# Fitting a nanobody to a CHC2 zinc finger

How does a protein grip a surface where aromatic rings lie beside charged side chains and bare backbone? The rings invite a snug, nonpolar cover, but any polar group buried along with them gives up water and needs another partner. That was the problem posed by our target, a CHC2 zinc finger from Nitrosomonadaceae.

The target sequence: MNATMRLLQDIKAYLSPRDFYRIELPTMASPRGDDWVNGGLCPFHADRHPGSYYVNLKTGAFCCFSCDANGGDIVSFLQLRDGLSFREALRKLADEWGV

The starting binder, a nanobody: QVQLVESGGGLVQPGGSLRLSCAASRSDSIIPIMGWYRQAPGKERESVASHLIGEPPTYADSVKGRFTISRDNAKNTVYLQMNSLKPEDTAVYYCTTLLDNSVSPSWGQGTQVTVSS

Here is the predicted structure of the unmutated complex.
């Protein structure tokens, strides 16, 4: 297994999507579940009202029904939000979250 | 491979009511999120209402107090009860879903709602 795939595995083992989204989505209300929840204001378009942006606190998946931004995990989230490559997103997660 | 079949649209006078239905045909999947969007001529598509299973529904400000989303999980069907309809509610209304194993929403073909004298 190469170093990139090991880093991905370590990130997914250490950093929960719930903890990640609690910090990275400041308009998300305190979630009552551990699967799909309302993610608050969408970070991918000029969103004025929560109601169309959802995140999965178990898998890290996300989807906005208004602007169609979507992805399967927190790595994909960073790639889309910050315009990062896969490797850049992994590095950012490792650096910022101490992985 | 979810099929969405909308019904219940039509022509109604201002102040009237319509009930939209959307049946989703996917018996082996959980449908955690179902919702309604609309698009009026010359305007962008906008969210109307959405419902995450186990949570309260959410609504656009323009329809709060007038529209109610609900679902029947046994029938995999979502409804939009539209009361106190206004001419500005005239649009094609689309049902949408997000399956548990998908990250892209599915859309129906839409049903026309026309509010006019």
């Amino acid at each position: 297994m190469n170093a990139t795939m090991r880093l991905l595995q370590d990130i997914k083992a250490y950093l929960s999507p719930r903890d990640f989204y609690r910090i990275e989505l400041p308009t998300m209300a305190s979630p009552r579940g551990d699967d799909w929840v309302n993610g608050g204001l969408c970070p991918f378009h000029a969103d004025r009202h929560p109601g169309s942006y959802y995140v999965n606190l178990k898998t890290g998946a996300f989807c906005c029904f208004s602007c169609d931004a979507n992805g399967g995990d927190i790595v994909s989230f960073l790639q889309l939000r910050d315009g990062l490559s896969f490797r850049e997103a992994l590095r950012k997660l490792a650096d910022e979250w101490g992985v | 491979q979810v099929q969405l079949v909308e019904s219940g649209g039509g022509l109604v006078q201002p102040g009237g009511s319509l009930r939209l239905s959307c049946a989703a045909s996917r018996s082996d999947s959980i449908i955690p999120i179902m919702g309604w969007y609309r698009q009026a001529p010359g305007k962008e598509r906008e969210s109307v209402a959405s419902h995450l299973i186990g949570e309260p529904p959410t609504y656009a400000d323009s329809v709060k107090g007038r529209f109610t989303i609900s679902r029947d999980n046994a029938k995999n069907t979502v409804y939009l009860q539209m009361n106190s309809l206004k001419p500005e509610d005239t649009a094609v209304y689309y049902c949408t879903t997000l399956l548990d194993n998908s990250v892209s929403p599915s859309w129906g073909q839409g049903t026309q709602v026309t509010v006019s004298s």

All structures and binding effects here came from computation rather than experiment. Each variant was made from the best design so far, called the reference, and compared with it. Replaced residues are always the binder's, and the residues they touch are the target's. Numbering runs sequentially along each chain, without an antibody scheme.

## CDR2 and the aromatic patch

We began in CDR2 with Glu55 to Thr, replacing a residue that formed a salt bridge with target Arg32. Predicted affinity decreased sharply, and the binder could not be placed reliably. A short, branched threonine may have lacked the reach this position needed.

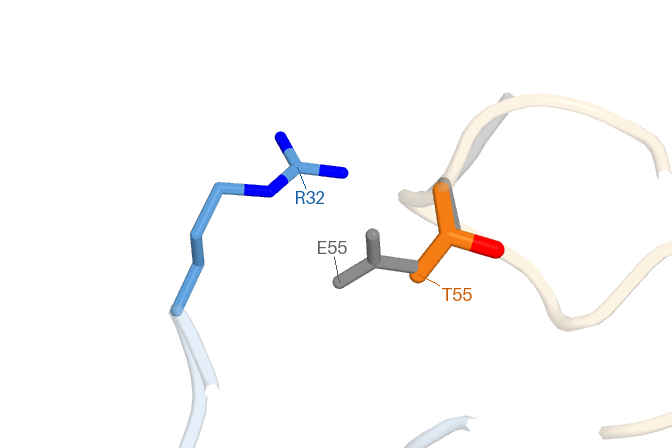
Glu55 to Thr, overlaid on the earlier pose near target Arg32, with the old side chain gray, the new one orange and target residues blue. The close-ups each come from a single predicted structure, whose polar contacts are dashed; the text counts only contacts that most of the models share.

Next came Ile33 to Glu, Ser50 to Asn and Pro56 to Lys. Ile33, in CDR1, lay against the target's aromatic patch of Trp36, Tyr54 and Phe65. Ser50 hydrogen-bonded to Tyr54 and the Gly51 backbone, while Pro56 grazed Arg32. The result was a large decrease in predicted affinity, with no dependable pose. Burying a carboxylate among rings was a plausible cost, though the replacements were not separated.

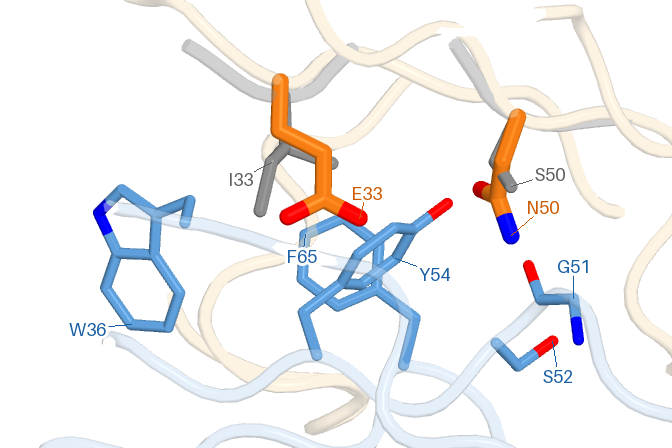
Ile33 to Glu and Ser50 to Asn, overlaid on the earlier pose near target Trp36, Gly51, Tyr54 and Phe65.

In CDR3, Thr97 to Arg replaced a residue that only brushed target Phe65. Predicted affinity was essentially unchanged, so the reference stayed. Binder Val103 gained contact with target Gly72, but the arginine found no lasting partner, which probably explained its small effect.

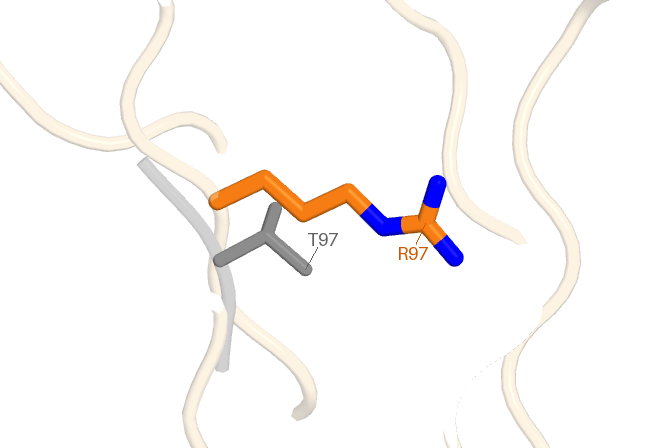
Thr97 to Arg, with no target residue near enough to draw.

Thr58 to Asp altered a CDR2 residue that rested on target Gly51 and hydrogen-bonded to its backbone. Predicted affinity held about level, and the replacement was not kept. Aspartate preserved the packing without the hydrogen bond, suggesting that this bond contributed little.

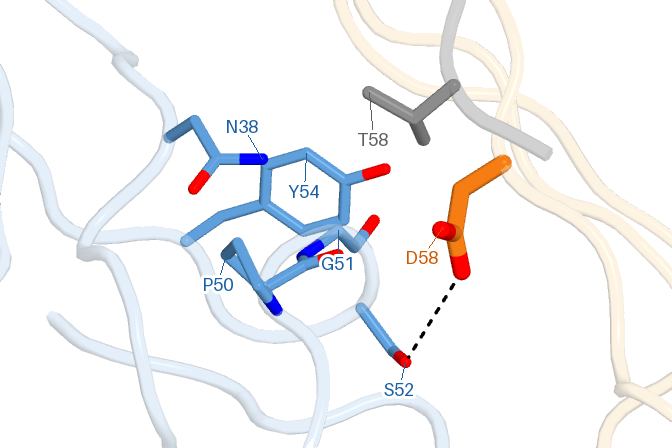
Thr58 to Asp beside target Asn38, Pro50 and Gly51.

What about a ring against the rings? Ile33 to Phe changed only the side chain touching target Trp36, Tyr54 and Phe65. Predicted affinity decreased, and the pose became uncertain. Both residues are hydrophobic, so shape apparently mattered too.

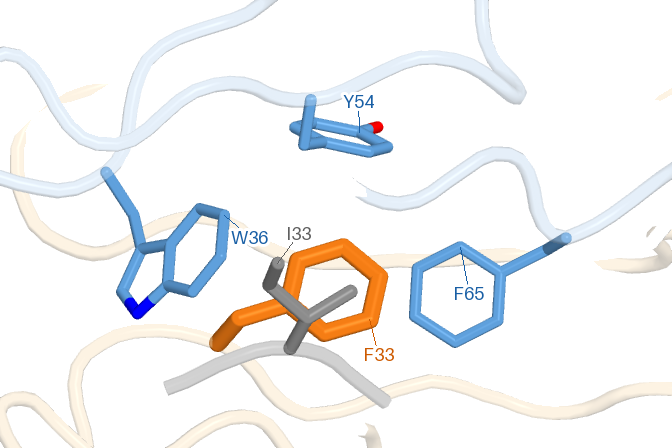
Ile33 to Phe among target Trp36, Tyr54 and Phe65.

Another variant combined Ile33 to Thr, Thr97 to Ile and Pro105 to Leu. Ile33 sat on the aromatic patch, Thr97 skimmed Phe65, and Pro105 lay against Cys63 and Phe65. Together they decreased predicted affinity. No trustworthy pose emerged to help divide the blame.

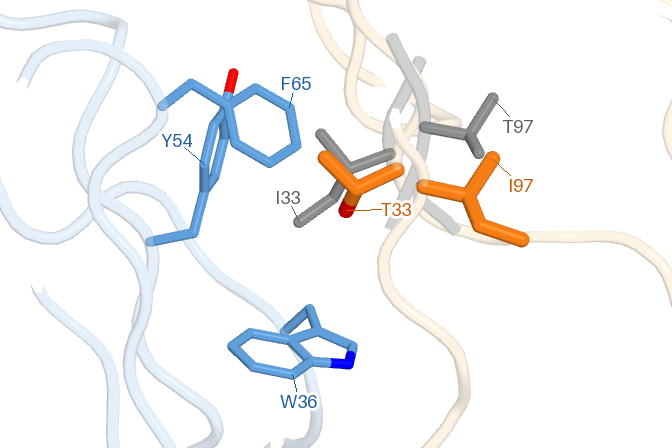
Ile33 to Thr and Thr97 to Ile, with target Trp36, Tyr54 and Phe65.

## CDR3 beside target Asp35 and Trp36

Binder Asp100 sat close to target Asp35, another negative charge. With Asp100 to Trp, predicted affinity increased, and this variant became the reference. The tryptophan packed against Asp35, and the backbone of binder Leu99 gained a hydrogen bond to Trp36, while Val103 left Gly71. Relief of charge repulsion, the added packing, or both could have explained the gain.

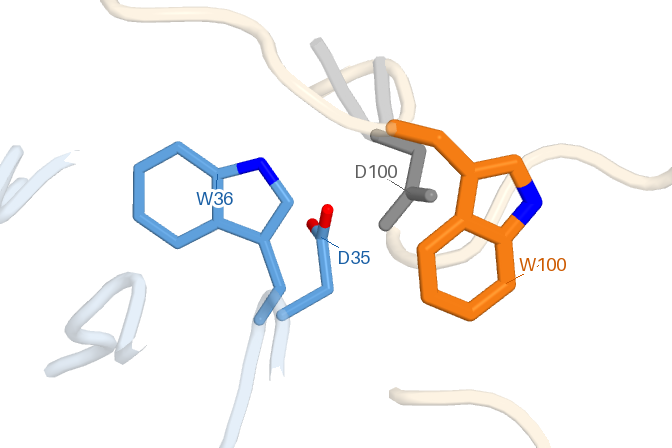
Asp100 to Trp near target Asp35 and Trp36, with the old binder overlaid on the new pose.

On that background came Ile33 to Ala, Leu99 to Val, Trp100 to His and Ser102 to Arg. Ile33 covered the aromatic patch, Trp100 touched Asp35, and both Ser102 and the Leu99 backbone hydrogen-bonded to Trp36. Predicted affinity decreased steeply, leaving no reliable model of the complex. Alanine may have left a hollow over the rings, although any of the four could have contributed.

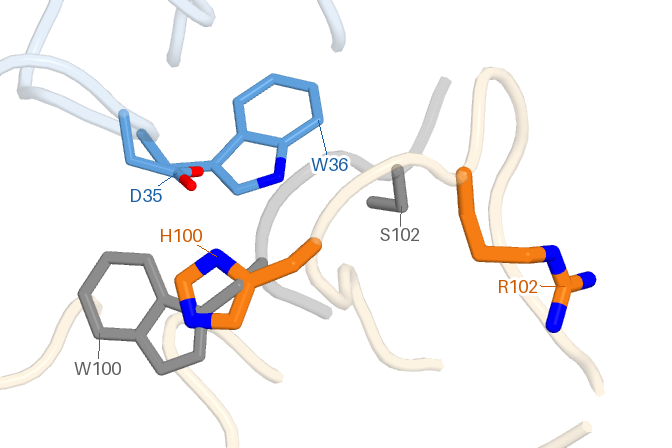
Trp100 to His and Ser102 to Arg beside target Asp35 and Trp36.

Asn101 to Trp, Val103 to Thr and Pro105 to Trp all fell within CDR3. The Asn101 backbone hydrogen-bonded to Asp35, Val103 touched Ala61 and Gly72, and Pro105 met Cys63. A decrease in predicted affinity followed. Trp101 found no stable contact, Thr103 touched Gly71, and Trp105 spread across Tyr54, Cys63, Cys64 and Phe65. Meanwhile, binder Ile33 and Leu98 both lost Phe65, so the bulky newcomer may have displaced more useful packing than it supplied.

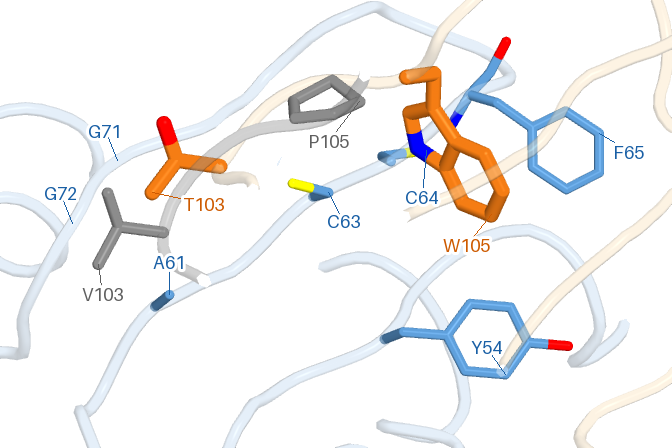
Val103 to Thr and Pro105 to Trp, with target Tyr54, Cys63, Phe65 and Gly71.

## The CDR2 and CDR3 flanks

The next variant carried Leu52 to Val, Glu55 to His, Ser102 to Gly and Ser104 to Lys. In the reference, Leu52 packed against Val37, Asn38 and Tyr54, and Glu55 now only grazed Arg32. Ser102 hydrogen-bonded to Trp36, and Ser104 had no regular partner. Predicted affinity decreased greatly, and without a credible pose the contacts offered no explanation.

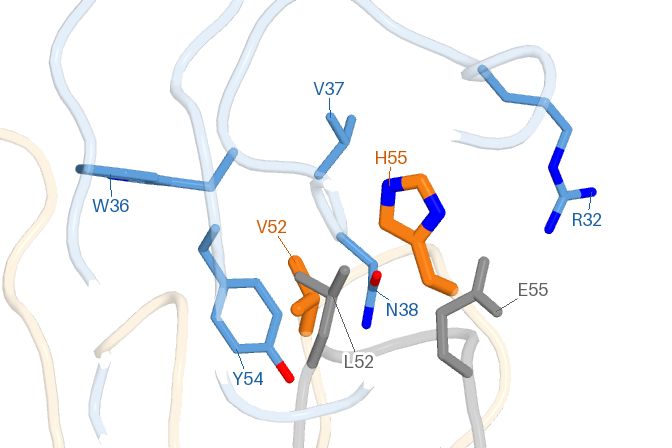
Leu52 to Val and Glu55 to His near target Arg32, Val37, Asn38 and Tyr54.

Ile33 to Phe then returned alongside Leu52 to Ser, Thr96 to Ser and Val103 to Ile. Ile33 lay on the aromatic patch, Leu52 on Val37, Asn38 and Tyr54, Thr96 on Phe65, and Val103 on Ala61 and Gly72. This combination decreased predicted affinity, and the binder shifted. Phe33 missed Trp36, binder Ser52 hydrogen-bonded to the Trp36 backbone, Ser96 scarcely reached Phe65, and Ile103 met Gly71. Thinner packing over the rings was a likely cost.

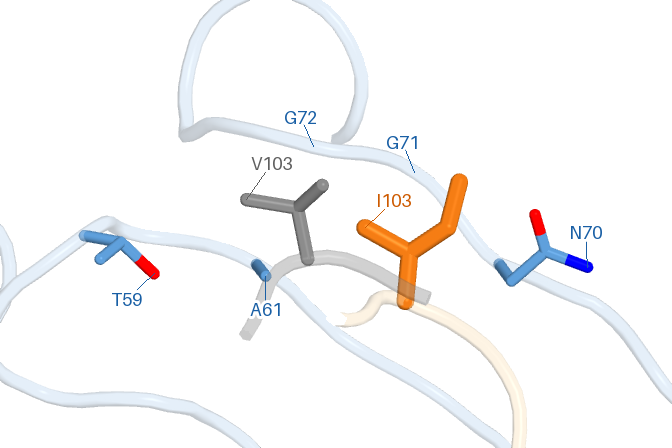
Val103 to Ile beside target Ala61, Asn70, Gly71 and Gly72.

Glu55 to His was also tried alone, at that glancing contact with target Arg32. The decrease in predicted affinity was large, and the placement was unreliable. So faint a contact did not explain it. Perhaps histidine, like threonine, could not stand in for a long, flexible polar side chain.

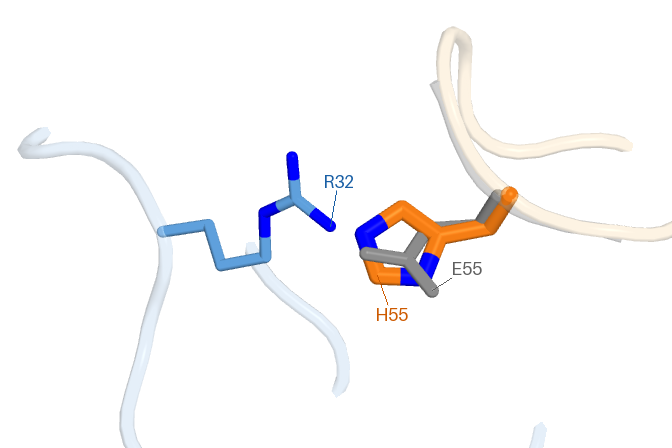
Glu55 to His, overlaid on the earlier pose beside target Arg32.

Ser104 to Lys, by itself, changed a residue with no persistent target contact. Predicted affinity decreased, with no convincing pose. The contacts gave no reason, though an effect on the shape of CDR3 was possible.

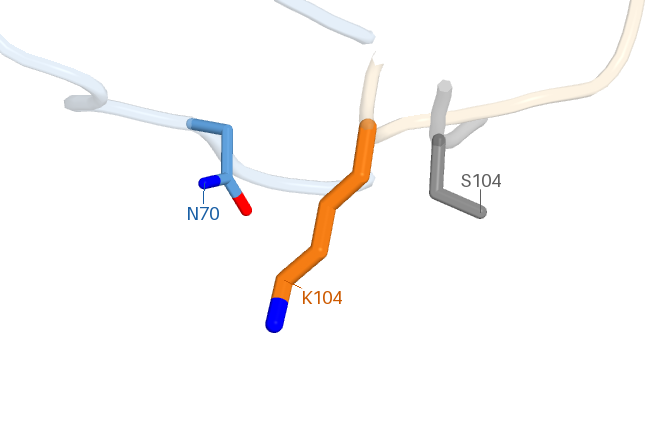
Ser104 to Lys near target Asn70.

Ser50 to Gly, Thr58 to Ile and Val103 to Arg came together. Ser50 hydrogen-bonded to Tyr54 and the Gly51 backbone, and nestled against Tyr54 and Phe65. Thr58 also bonded to Gly51, while Val103 touched Ala61 and Gly72. Here predicted affinity decreased sharply, and no clear binding arrangement emerged. Losing the serine hydroxyl or crowding in an arginine could each have been costly.

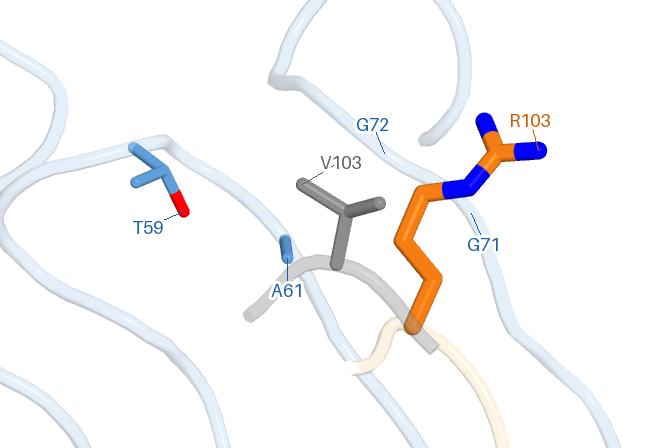
Val103 to Arg, with target Thr59, Ala61, Gly71 and Gly72.

Val103 to Asn put an amide where valine had touched target Ala61 and Gly72. Predicted affinity decreased, even though the asparagine packed against Gly71 and Gly72 and hydrogen-bonded to the Gly71 backbone. That bond may not have repaid the cost of stripping water from the amide.

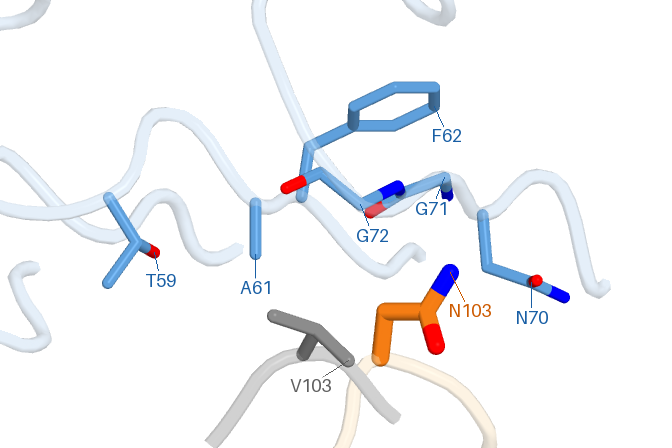
Val103 to Asn beside target Ala61, Gly71 and Gly72.

## CDR1 and the rim of the aromatic patch

Ile33 to Leu was combined with Leu99 to Phe and Pro105 to Ala. The old residues respectively covered the aromatic patch, made a backbone hydrogen bond to Trp36, and touched Cys63. Predicted affinity showed a large decrease, and the pose was unresolved. All three replacements were nonpolar, which suggested a problem of fit.

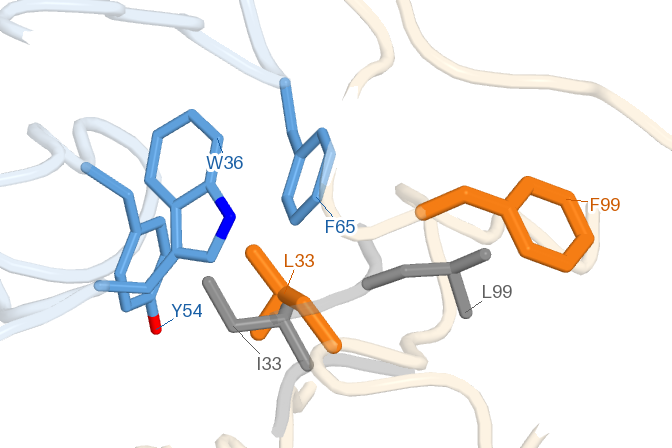
Ile33 to Leu and Leu99 to Phe, with target Trp36, Tyr54 and Phe65.

Ile33 to Thr, now alone, kept a branched side chain at the contact with target Trp36, Tyr54 and Phe65. It decreased predicted affinity greatly and left no dependable pose. Threonine is smaller and carries a hydroxyl, so it probably made a poor cover for the rings.

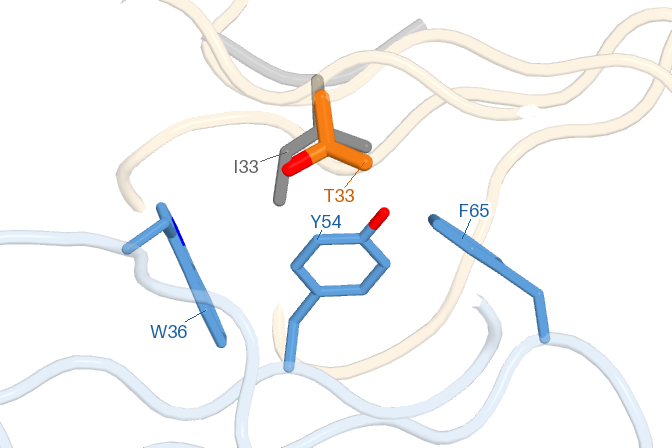
Ile33 to Thr among target Trp36, Tyr54 and Phe65.

Then came Pro32 to Ala, Leu52 to Val and Val103 to Ile. Pro32 rested on Trp36, Leu52 on Val37, Asn38 and Tyr54, and Val103 on Ala61 and Gly72. Predicted affinity increased, and all three entered the reference. Ala32 retained Trp36, Val52 met Trp36, Val37 and Tyr54, and Ile103 reached Asn70 and Gly71. The backbone hydrogen bond to target Trp36 passed from Leu99 to Trp100, and binder Arg45 lost its salt bridge with Asp68. Better nonpolar fit may have outweighed that loss, but no single replacement could be credited.

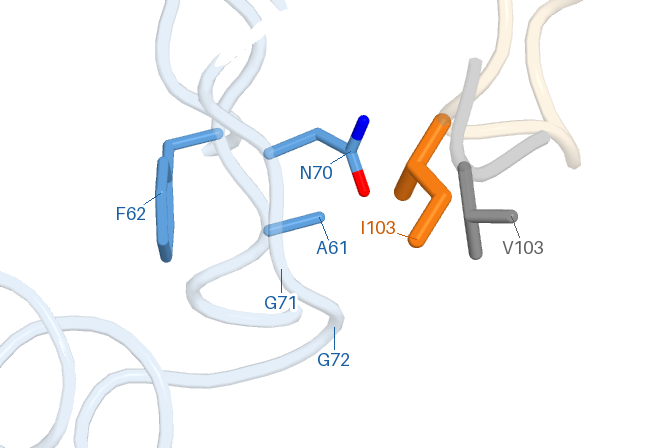
Val103 to Ile near target Asn70, Gly71 and Gly72, with the old binder overlaid on the new pose.

That reference received Val52 to Ile, Glu55 to Gln, Thr58 to Glu and Trp100 to Ser. Val52 touched Trp36, Val37 and Tyr54, Glu55 leaned on Val37, and Thr58 skimmed Asn38, Pro50 and Gly51. Trp100 packed against Asp35 and Trp36, besides making its backbone bond. The outcome was an increase in predicted affinity, and all four were kept.

Ile52 held the same partners, Gln55 hydrogen-bonded to the Trp36 backbone, and Glu58 hydrogen-bonded to Asn38. Ser100 only brushed Trp36, while Ile103 added Gly72. The new hydrogen bonds may have helped, though neither was tested separately. That serine was tolerated hinted that the earlier gain at position 100 owed something to removing aspartate.

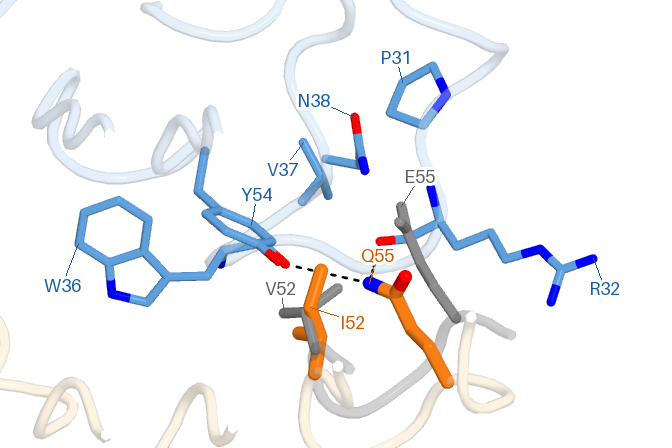
Val52 to Ile and Glu55 to Gln, with target Trp36, Val37, Asn38 and Tyr54.

## The interface as a whole

This last variant was the best overall. Its predicted affinity had increased greatly over the start, and its interface was modelled with moderate confidence.

Its sequence: QVQLVESGGGLVQPGGSLRLSCAASRSDSIIAIMGWYRQAPGKERESVASHIIGQPPEYADSVKGRFTISRDNAKNTVYLQMNSLKPEDTAVYYCTTLLSNSISPSWGQGTQVTVSS

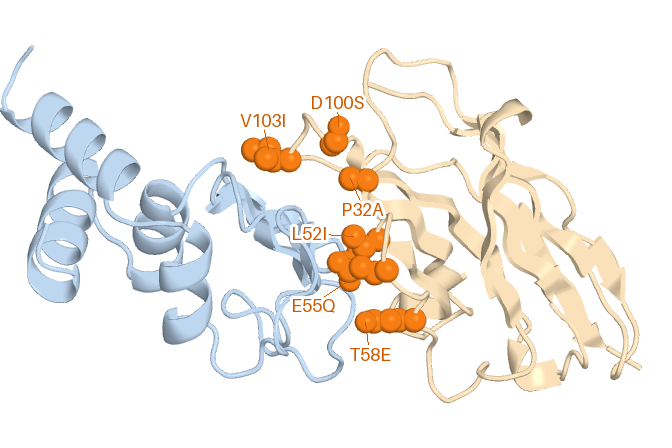
The final complex, with the target pale blue, the binder pale orange and side chains that differ from the start as orange spheres.

So what did this target want? The predictions favored a closely fitted, largely nonpolar cover over target Trp36, Tyr54 and Phe65. Binder Ile33 spanned these rings, supported by Ile52, Thr96, Leu98, Pro105 and the framework residues Tyr37 and Trp107. Beside them, an aliphatic side chain at position 103 suited the target's Asn70 to Gly72 stretch.

Around that core, the favored design placed polar groups within reach of partners: a small Ser50 for target Tyr54, a long Gln55 for the Trp36 backbone, and Glu58 for Asn38.

The predictions argued against replacing Ile33, since every variant that did so lost ground. They also disfavored threonine or histidine at binder position 55, asparagine at 103, lysine at 104, and probably a negative charge at 100, next to target Asp35. Added bulk or an extra hydrogen bond was no guarantee of higher predicted affinity.